Q: The target is a winged helix-turn-helix transcriptional regulator from an unclassified Streptomyces.

Target sequence: MMRSRARDLNVCGVTAAIVVIDGKWKTALLWLLESGPHRPAELRRKLPGLSEKVLTQALREMETDGLVHREVHDVLPLKTVYSLTDFGRDLAEALAPLSDWGHRRLEKLAETETRAGAETEIETEAARSAS

Starting nanobody, numbered sequentially: EVQLVESGGGLVQPGGSLRLSCAASGRTFFISGYGWFRQAPGKGRELVASIRIVGDKTYYPDSVEGRFTISRDNAKRMVYLQMNSLRAEDTAVYYCAAGFLFGGTPIYDYWGQGTQVTVSS

In silico complex, binder last:
Amino acid sequence: MMRSRARDLNVCGVTAAIVVIDGKWKTALLWLLESGPHRPAELRRKLPGLSEKVLTQALREMETDGLVHREVHDVLPLKTVYSLTDFGRDLAEALAPLSDWGHRRLEKLAETETRAGAETEIETEAARSAS
Amino acid sequence: EVQLVESGGGLVQPGGSLRLSCAASGRTFFISGYGWFRQAPGKGRELVASIRIVGDKTYYPDSVEGRFTISRDNAKRMVYLQMNSLRAEDTAVYYCAAGFLFGGTPIYDYWGQGTQVTVSS
């Protein structure tokens, strides 16, 4: 099924917002582009496991939804750069209260689980990857 | 966009203490954690402390555990690194970093310009 559902006008506003960030990668791409324009190779380097095909499709969908702008610099060497549109930045702003709610949910989950040193392994792996 | 500004670096004698500060400003709502990194001359950048905003969970590598403490003041949007029992090997430029979690992995996308710490007699 094509992702044409993102352009359906017969939905409530919450549904219209959620469909444009649905999927594994679009929230992470939104956050990375908040820091500034990126080339596709930079995005892939920062998101391990993201294939070129999946990235291209995700960015195309975000462009179709008006969230990102693609600029091609045809001065040698050729470079494609993605950035957030004003509309994309508006969406990022609109997610702030939802992020706050999400953090409160994570605090509740942490209160009900056993806390152990196993989480240190996750931070250690991330520290090696950050270099 | 998030901006990070470090302060508190300087010259200190071995065994001394120093407290670094990092002021965070801008659109920080999606930040899930902060880290302190250091880079000695001729070496790569290494993490020396991190803190998640959920639960203020901290991590330290063996080289600094027990000597360095990361903390936050959310109201002031400040992150701190308390460095005690300093050694010559701690001499480096120290960077504050901020980022988000993806699949349980912190991705540090915002960096300060760094503050120099020199430990010398």

A: All structures and effects on binding here are a model's predictions, plausible guesses rather than measurements.

Q: What does F102→M do in the nanobody's CDR3?

A: Predicted affinity falls, so the starting design stays the current lead. F102 rests against the target's W25, A28 and L47, while the methionine mutant cannot be placed reliably. A flexible, unbranched chain may fill this hydrophobic patch less well than a ring.

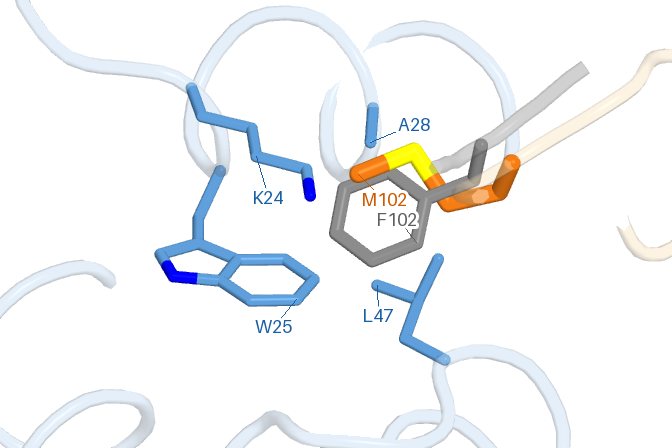
F102→M beside target K24, W25, A28 and L47, with the old side chain gray, the new one orange and target residues blue. Only one of the repeated predictions is pictured each time, with dashes for its possible hydrogen bonds; only those that persist from model to model count as bonds in the text.

Q: What about G104→V in the same loop?

A: It is predicted to be deleterious and is dropped. G104 only grazes the target's I122, and with valine the binding mode is uncertain. So light a contact explains little, though the loop may need glycine's small size or backbone freedom.

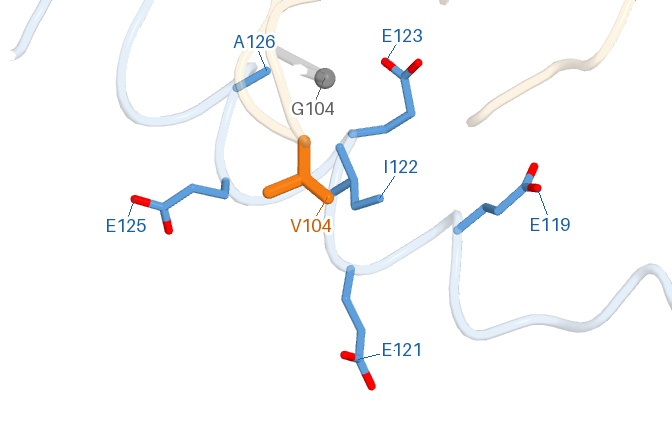
G104→V overlaid on the earlier design's pose, near target I122 and E123.

Q: And D109→I, further along CDR3?

A: This mutant is more likely to bind, by the model, and becomes the current lead. Aspartate's hydrogen bond to target S35 and salt bridge to K46 give way to a nonpolar contact with L32. Elsewhere, binder R52 loses its salt bridge to target E123, and binder F100 leaves target L32. Hydrophobic burial may compensate, but the contacts do not clearly explain the gain.

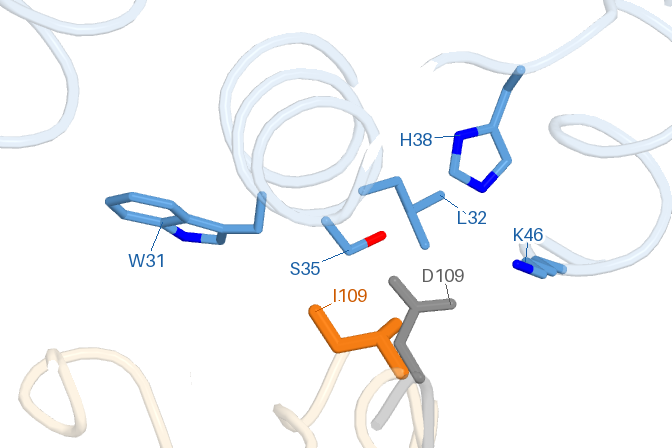
D109→I among target W31, L32, S35, H38 and K46.

Q: How do F100→Y and I107→M, both in CDR3, fare together?

A: Predicted affinity falls sharply, and neither is kept. In the current lead, F100 lies against target A28 and W31, and I107 against K46. The mutant has no dependable docking position. Tyrosine's hydroxyl could be unwelcome on a nonpolar surface, but either mutation may be responsible.

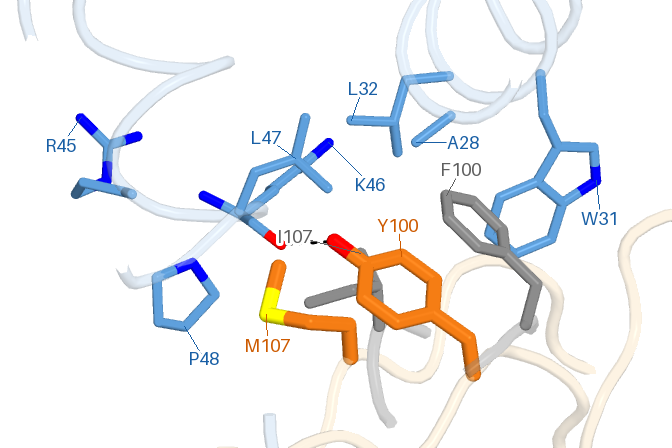
F100→Y and I107→M near target A28, W31, L32 and K46.

Q: What happens with S32→D in CDR1?

A: Predicted affinity rises, and D32 joins the current lead. Serine merely brushes the target's H103, whereas aspartate forms a hydrogen bond with it. A carboxylate is a natural acceptor for a histidine NH, which may contribute.

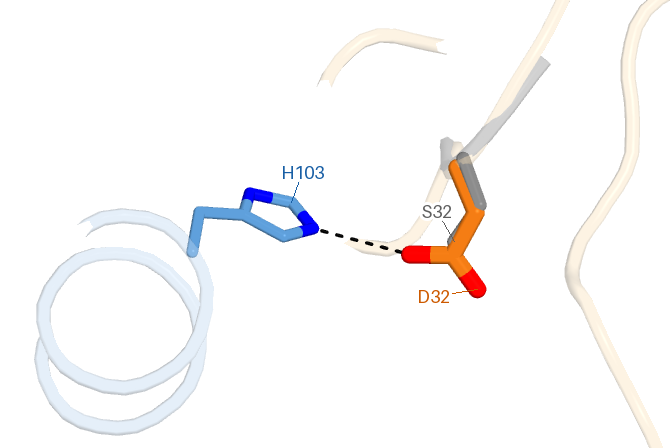
S32→D beside target H103.

Q: What does Y110→L do at the end of CDR3?

A: It is predicted to be neutral, so tyrosine stays. Y110 leans on the target's S35, while leucine finds no lasting partner and the nanobody shifts position. The tyrosine contact seems dispensable here.

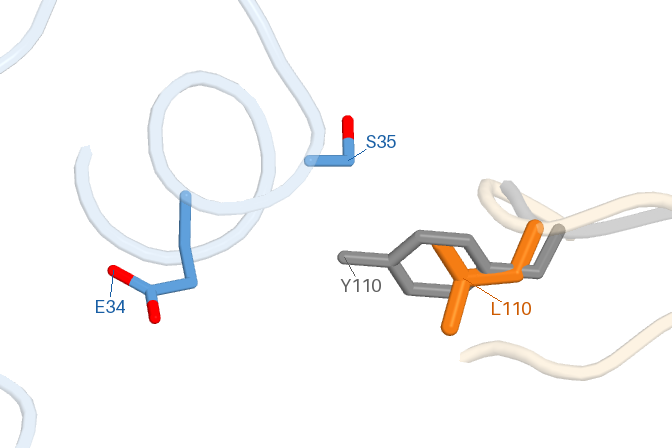
Y110→L near target E34 and S35.

Q: Back in CDR1, what about D32→G?

A: Predicted affinity is essentially unchanged, and the current lead keeps D32. Glycine gives up the hydrogen bond to target H103 and makes no consistent contact. That bond alone therefore seems not to explain aspartate's advantage over serine.

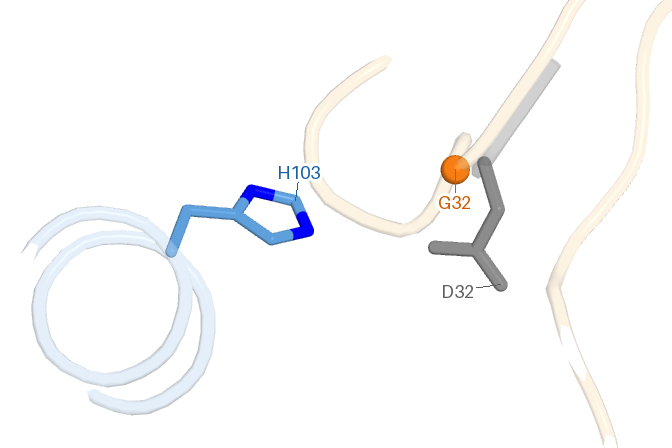
D32→G beside target H103.

Q: How does F102→L fare in CDR3?

A: The mutant is about as likely to bind, by the model, and F102 is retained. Phenylalanine touches target K24, W25, A28 and L47, while leucine keeps only W25 and A28. A ring appears optional. Leucine's compact, branched shape may fit better than methionine, although that mutation was made in an earlier design.

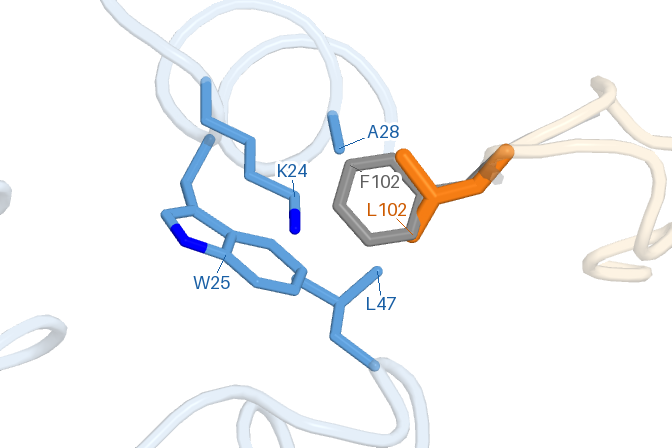
F102→L against target K24, W25, A28 and L47.

Q: And F30→L in CDR1 combined with F100→L in CDR3?

A: The pair is predicted to be strongly deleterious and is discarded. Both phenylalanines press against the target's W31, and F100 also meets A28 and L32. With leucines, the model finds no convincing complex. Aromatic surface around that tryptophan probably matters, though the share of each ring is unknown.

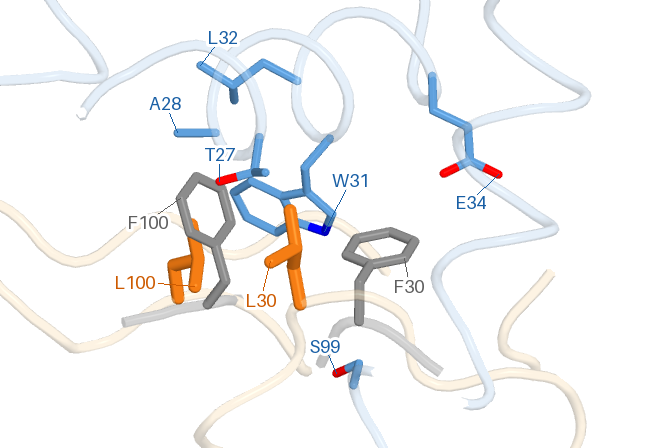
F30→L and F100→L around target A28, W31 and L32.

Q: What about G55→K in CDR2 with I109→D in CDR3?

A: Predicted affinity rises, and both enter the current lead. K55 keeps glycine's backbone hydrogen bond to target E107 and adds side-chain contact with E107 and A110. D109 touches target W31 and L32, as isoleucine does, but also hydrogen-bonds to S35 and H38 and forms a salt bridge with K46.

The nanobody shifts, with its Y110 gaining hydrogen bonds to the backbone of target E34 and S35, and its F29 losing a backbone bond to target S99. Neither mutation can take sole credit. Since isoleucine is favored in the starting design, the preference at 109 may depend on the surrounding sequence and pose.

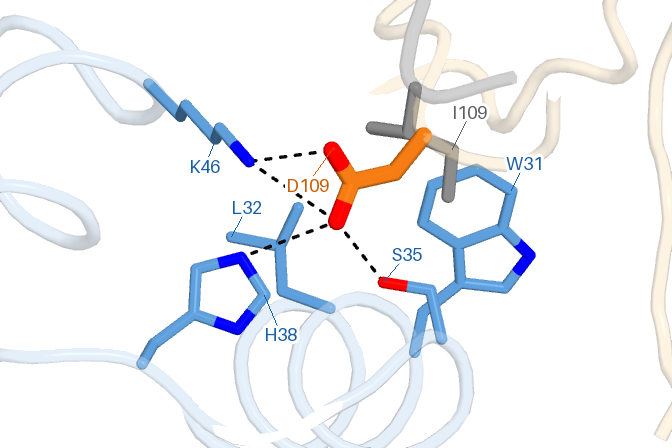
I109→D among target W31, L32, S35, H38 and K46.

Q: What does I53→M do in CDR2?

A: It is predicted to be neutral and is not carried forward. Either side chain sits against the target's H103, suggesting some latitude in hydrophobic shape. Elsewhere, binder R27 gains a salt bridge to target D90, while binder K55 loses touch with target A110.

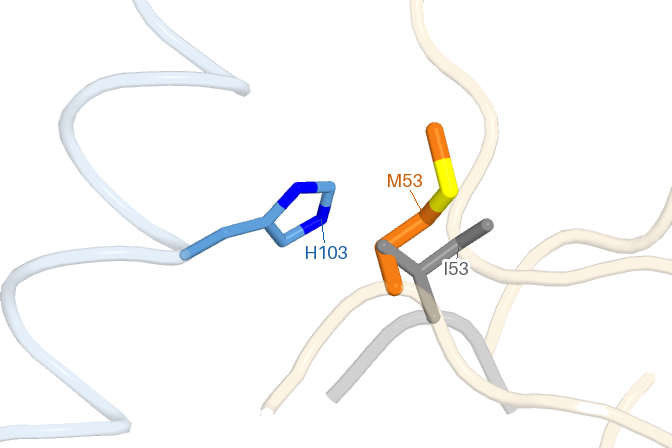
I53→M against target H103.

Q: How about P106→A together with Y110→L in CDR3?

A: The combination is predicted to be beneficial and becomes the current lead. P106 has no stable target contact, and alanine just skims T124. L110 keeps tyrosine's contact with target W31 but gives up E34 and S35, including the hydrogen bonds to their backbone. Meanwhile, binder R27 settles against target R89, binder F30 reaches target T27, and the backbone of binder D109 bonds to target S35.

Removing proline may let the loop relax. However, Y110→L alone is predicted to be neutral only in an earlier design, so the gain cannot be assigned to alanine.

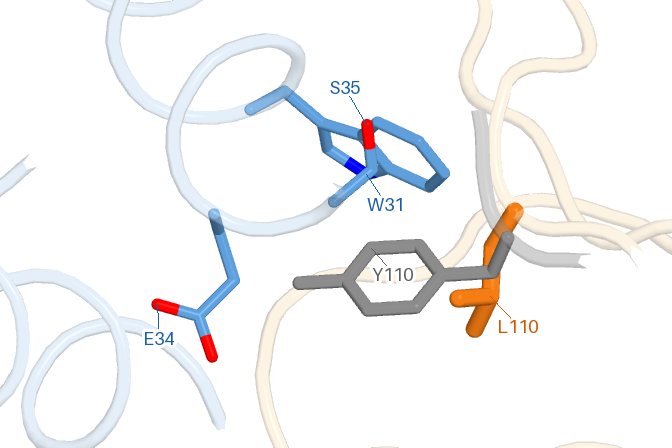
Y110→L near target W31, E34 and S35.

Q: What happens with G99→R and F100→L, neighbors in CDR3?

A: This mutant is far less likely to bind, by the model, and is set aside. G99 lightly touches target W31, and F100 covers A28, W31 and L32. The mutant's placement is unresolved. Arginine may crowd the site, and leucine may cover too little of it, but their effects cannot be separated.

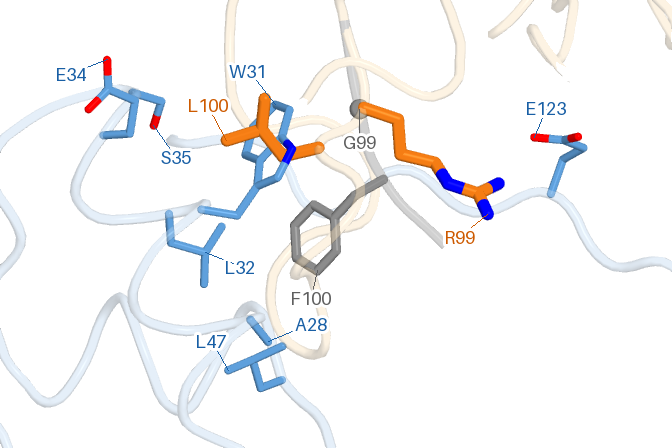
G99→R and F100→L overlaid on the earlier design's pose, near target A28, W31 and L32.

Q: And S50→E in CDR2?

A: Predicted affinity holds about level, so serine remains. Neither residue makes a persistent target contact, which probably explains why the added charge matters little.

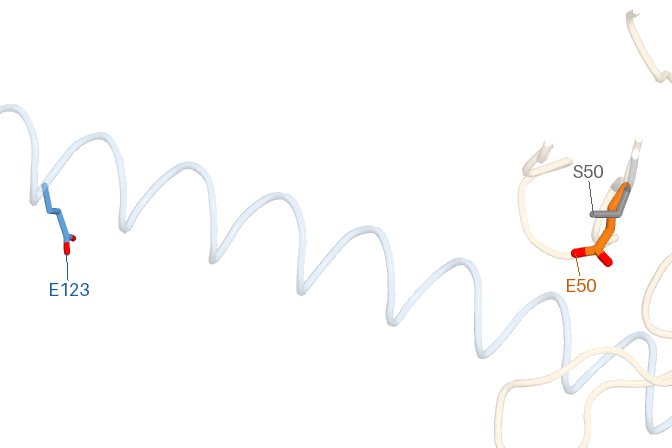
S50→E near target E123.

Q: What about F29→Y in CDR1 with D109→E in CDR3?

A: Predicted affinity falls, leaving the current lead in place. F29 lies against target W31, E34 and A92. Tyrosine loses W31, but hydrogen-bonds to E34 and reaches E93. E109 preserves aspartate's contacts except for its backbone hydrogen bond to target S35.

Binder R27, F30 and F100 also lose contact with target R89, T27 and L32, respectively. The new hydrogen bond may not repay the looser packing, though either mutation could be the cause.

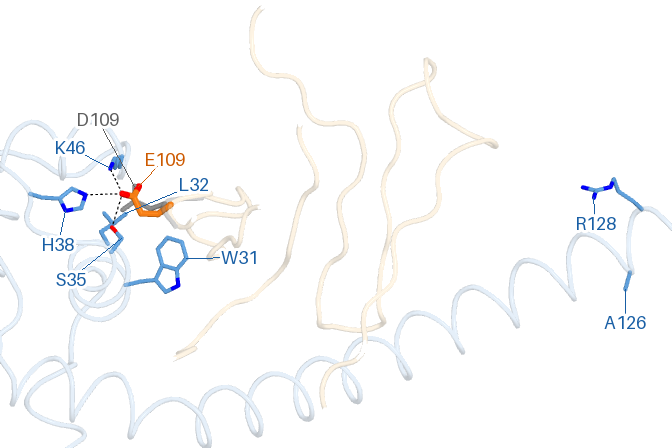
D109→E among target W31, L32, S35, H38 and K46.

Q: Which design is best overall?

A: The one carrying S32→D, G55→K, P106→A and Y110→L, with the original aspartate restored at 109. Its predicted affinity is far above that of the starting design, and its interface is modelled with confidence.

Final sequence: EVQLVESGGGLVQPGGSLRLSCAASGRTFFIDGYGWFRQAPGKGRELVASIRIVKDKTYYPDSVEGRFTISRDNAKRMVYLQMNSLRAEDTAVYYCAAGFLFGGTAIYDLWGQGTQVTVSS

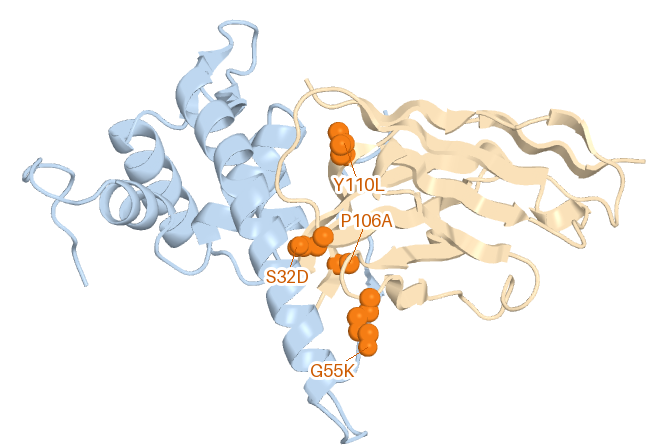
The whole final complex, with the target pale blue, the binder pale orange and side chains that differ from the start as orange spheres.

Q: What does this target want from a binder?

A: The predictions favor a hydrophobic cluster around target W31, formed by binder F29, F30 and F100 and flanked by L110. Binder position 102 suits phenylalanine or leucine against target W25 and A28. In the final pose, binder D109 supplies an acidic partner for target S35, H38 and K46, although isoleucine does better in the starting context.

Along the target's H103 to E107 stretch, the model favors hydrophobic residues at binder 53 and 54, with K55 alongside and aspartate or glycine at 32. The binder's A106 and L110 are supported as a pair.

The predictions argue against methionine at binder 102 and valine at 104. They also disfavor F29→Y with D109→E and, most strongly, every combination that replaces F100, though that position is never changed alone.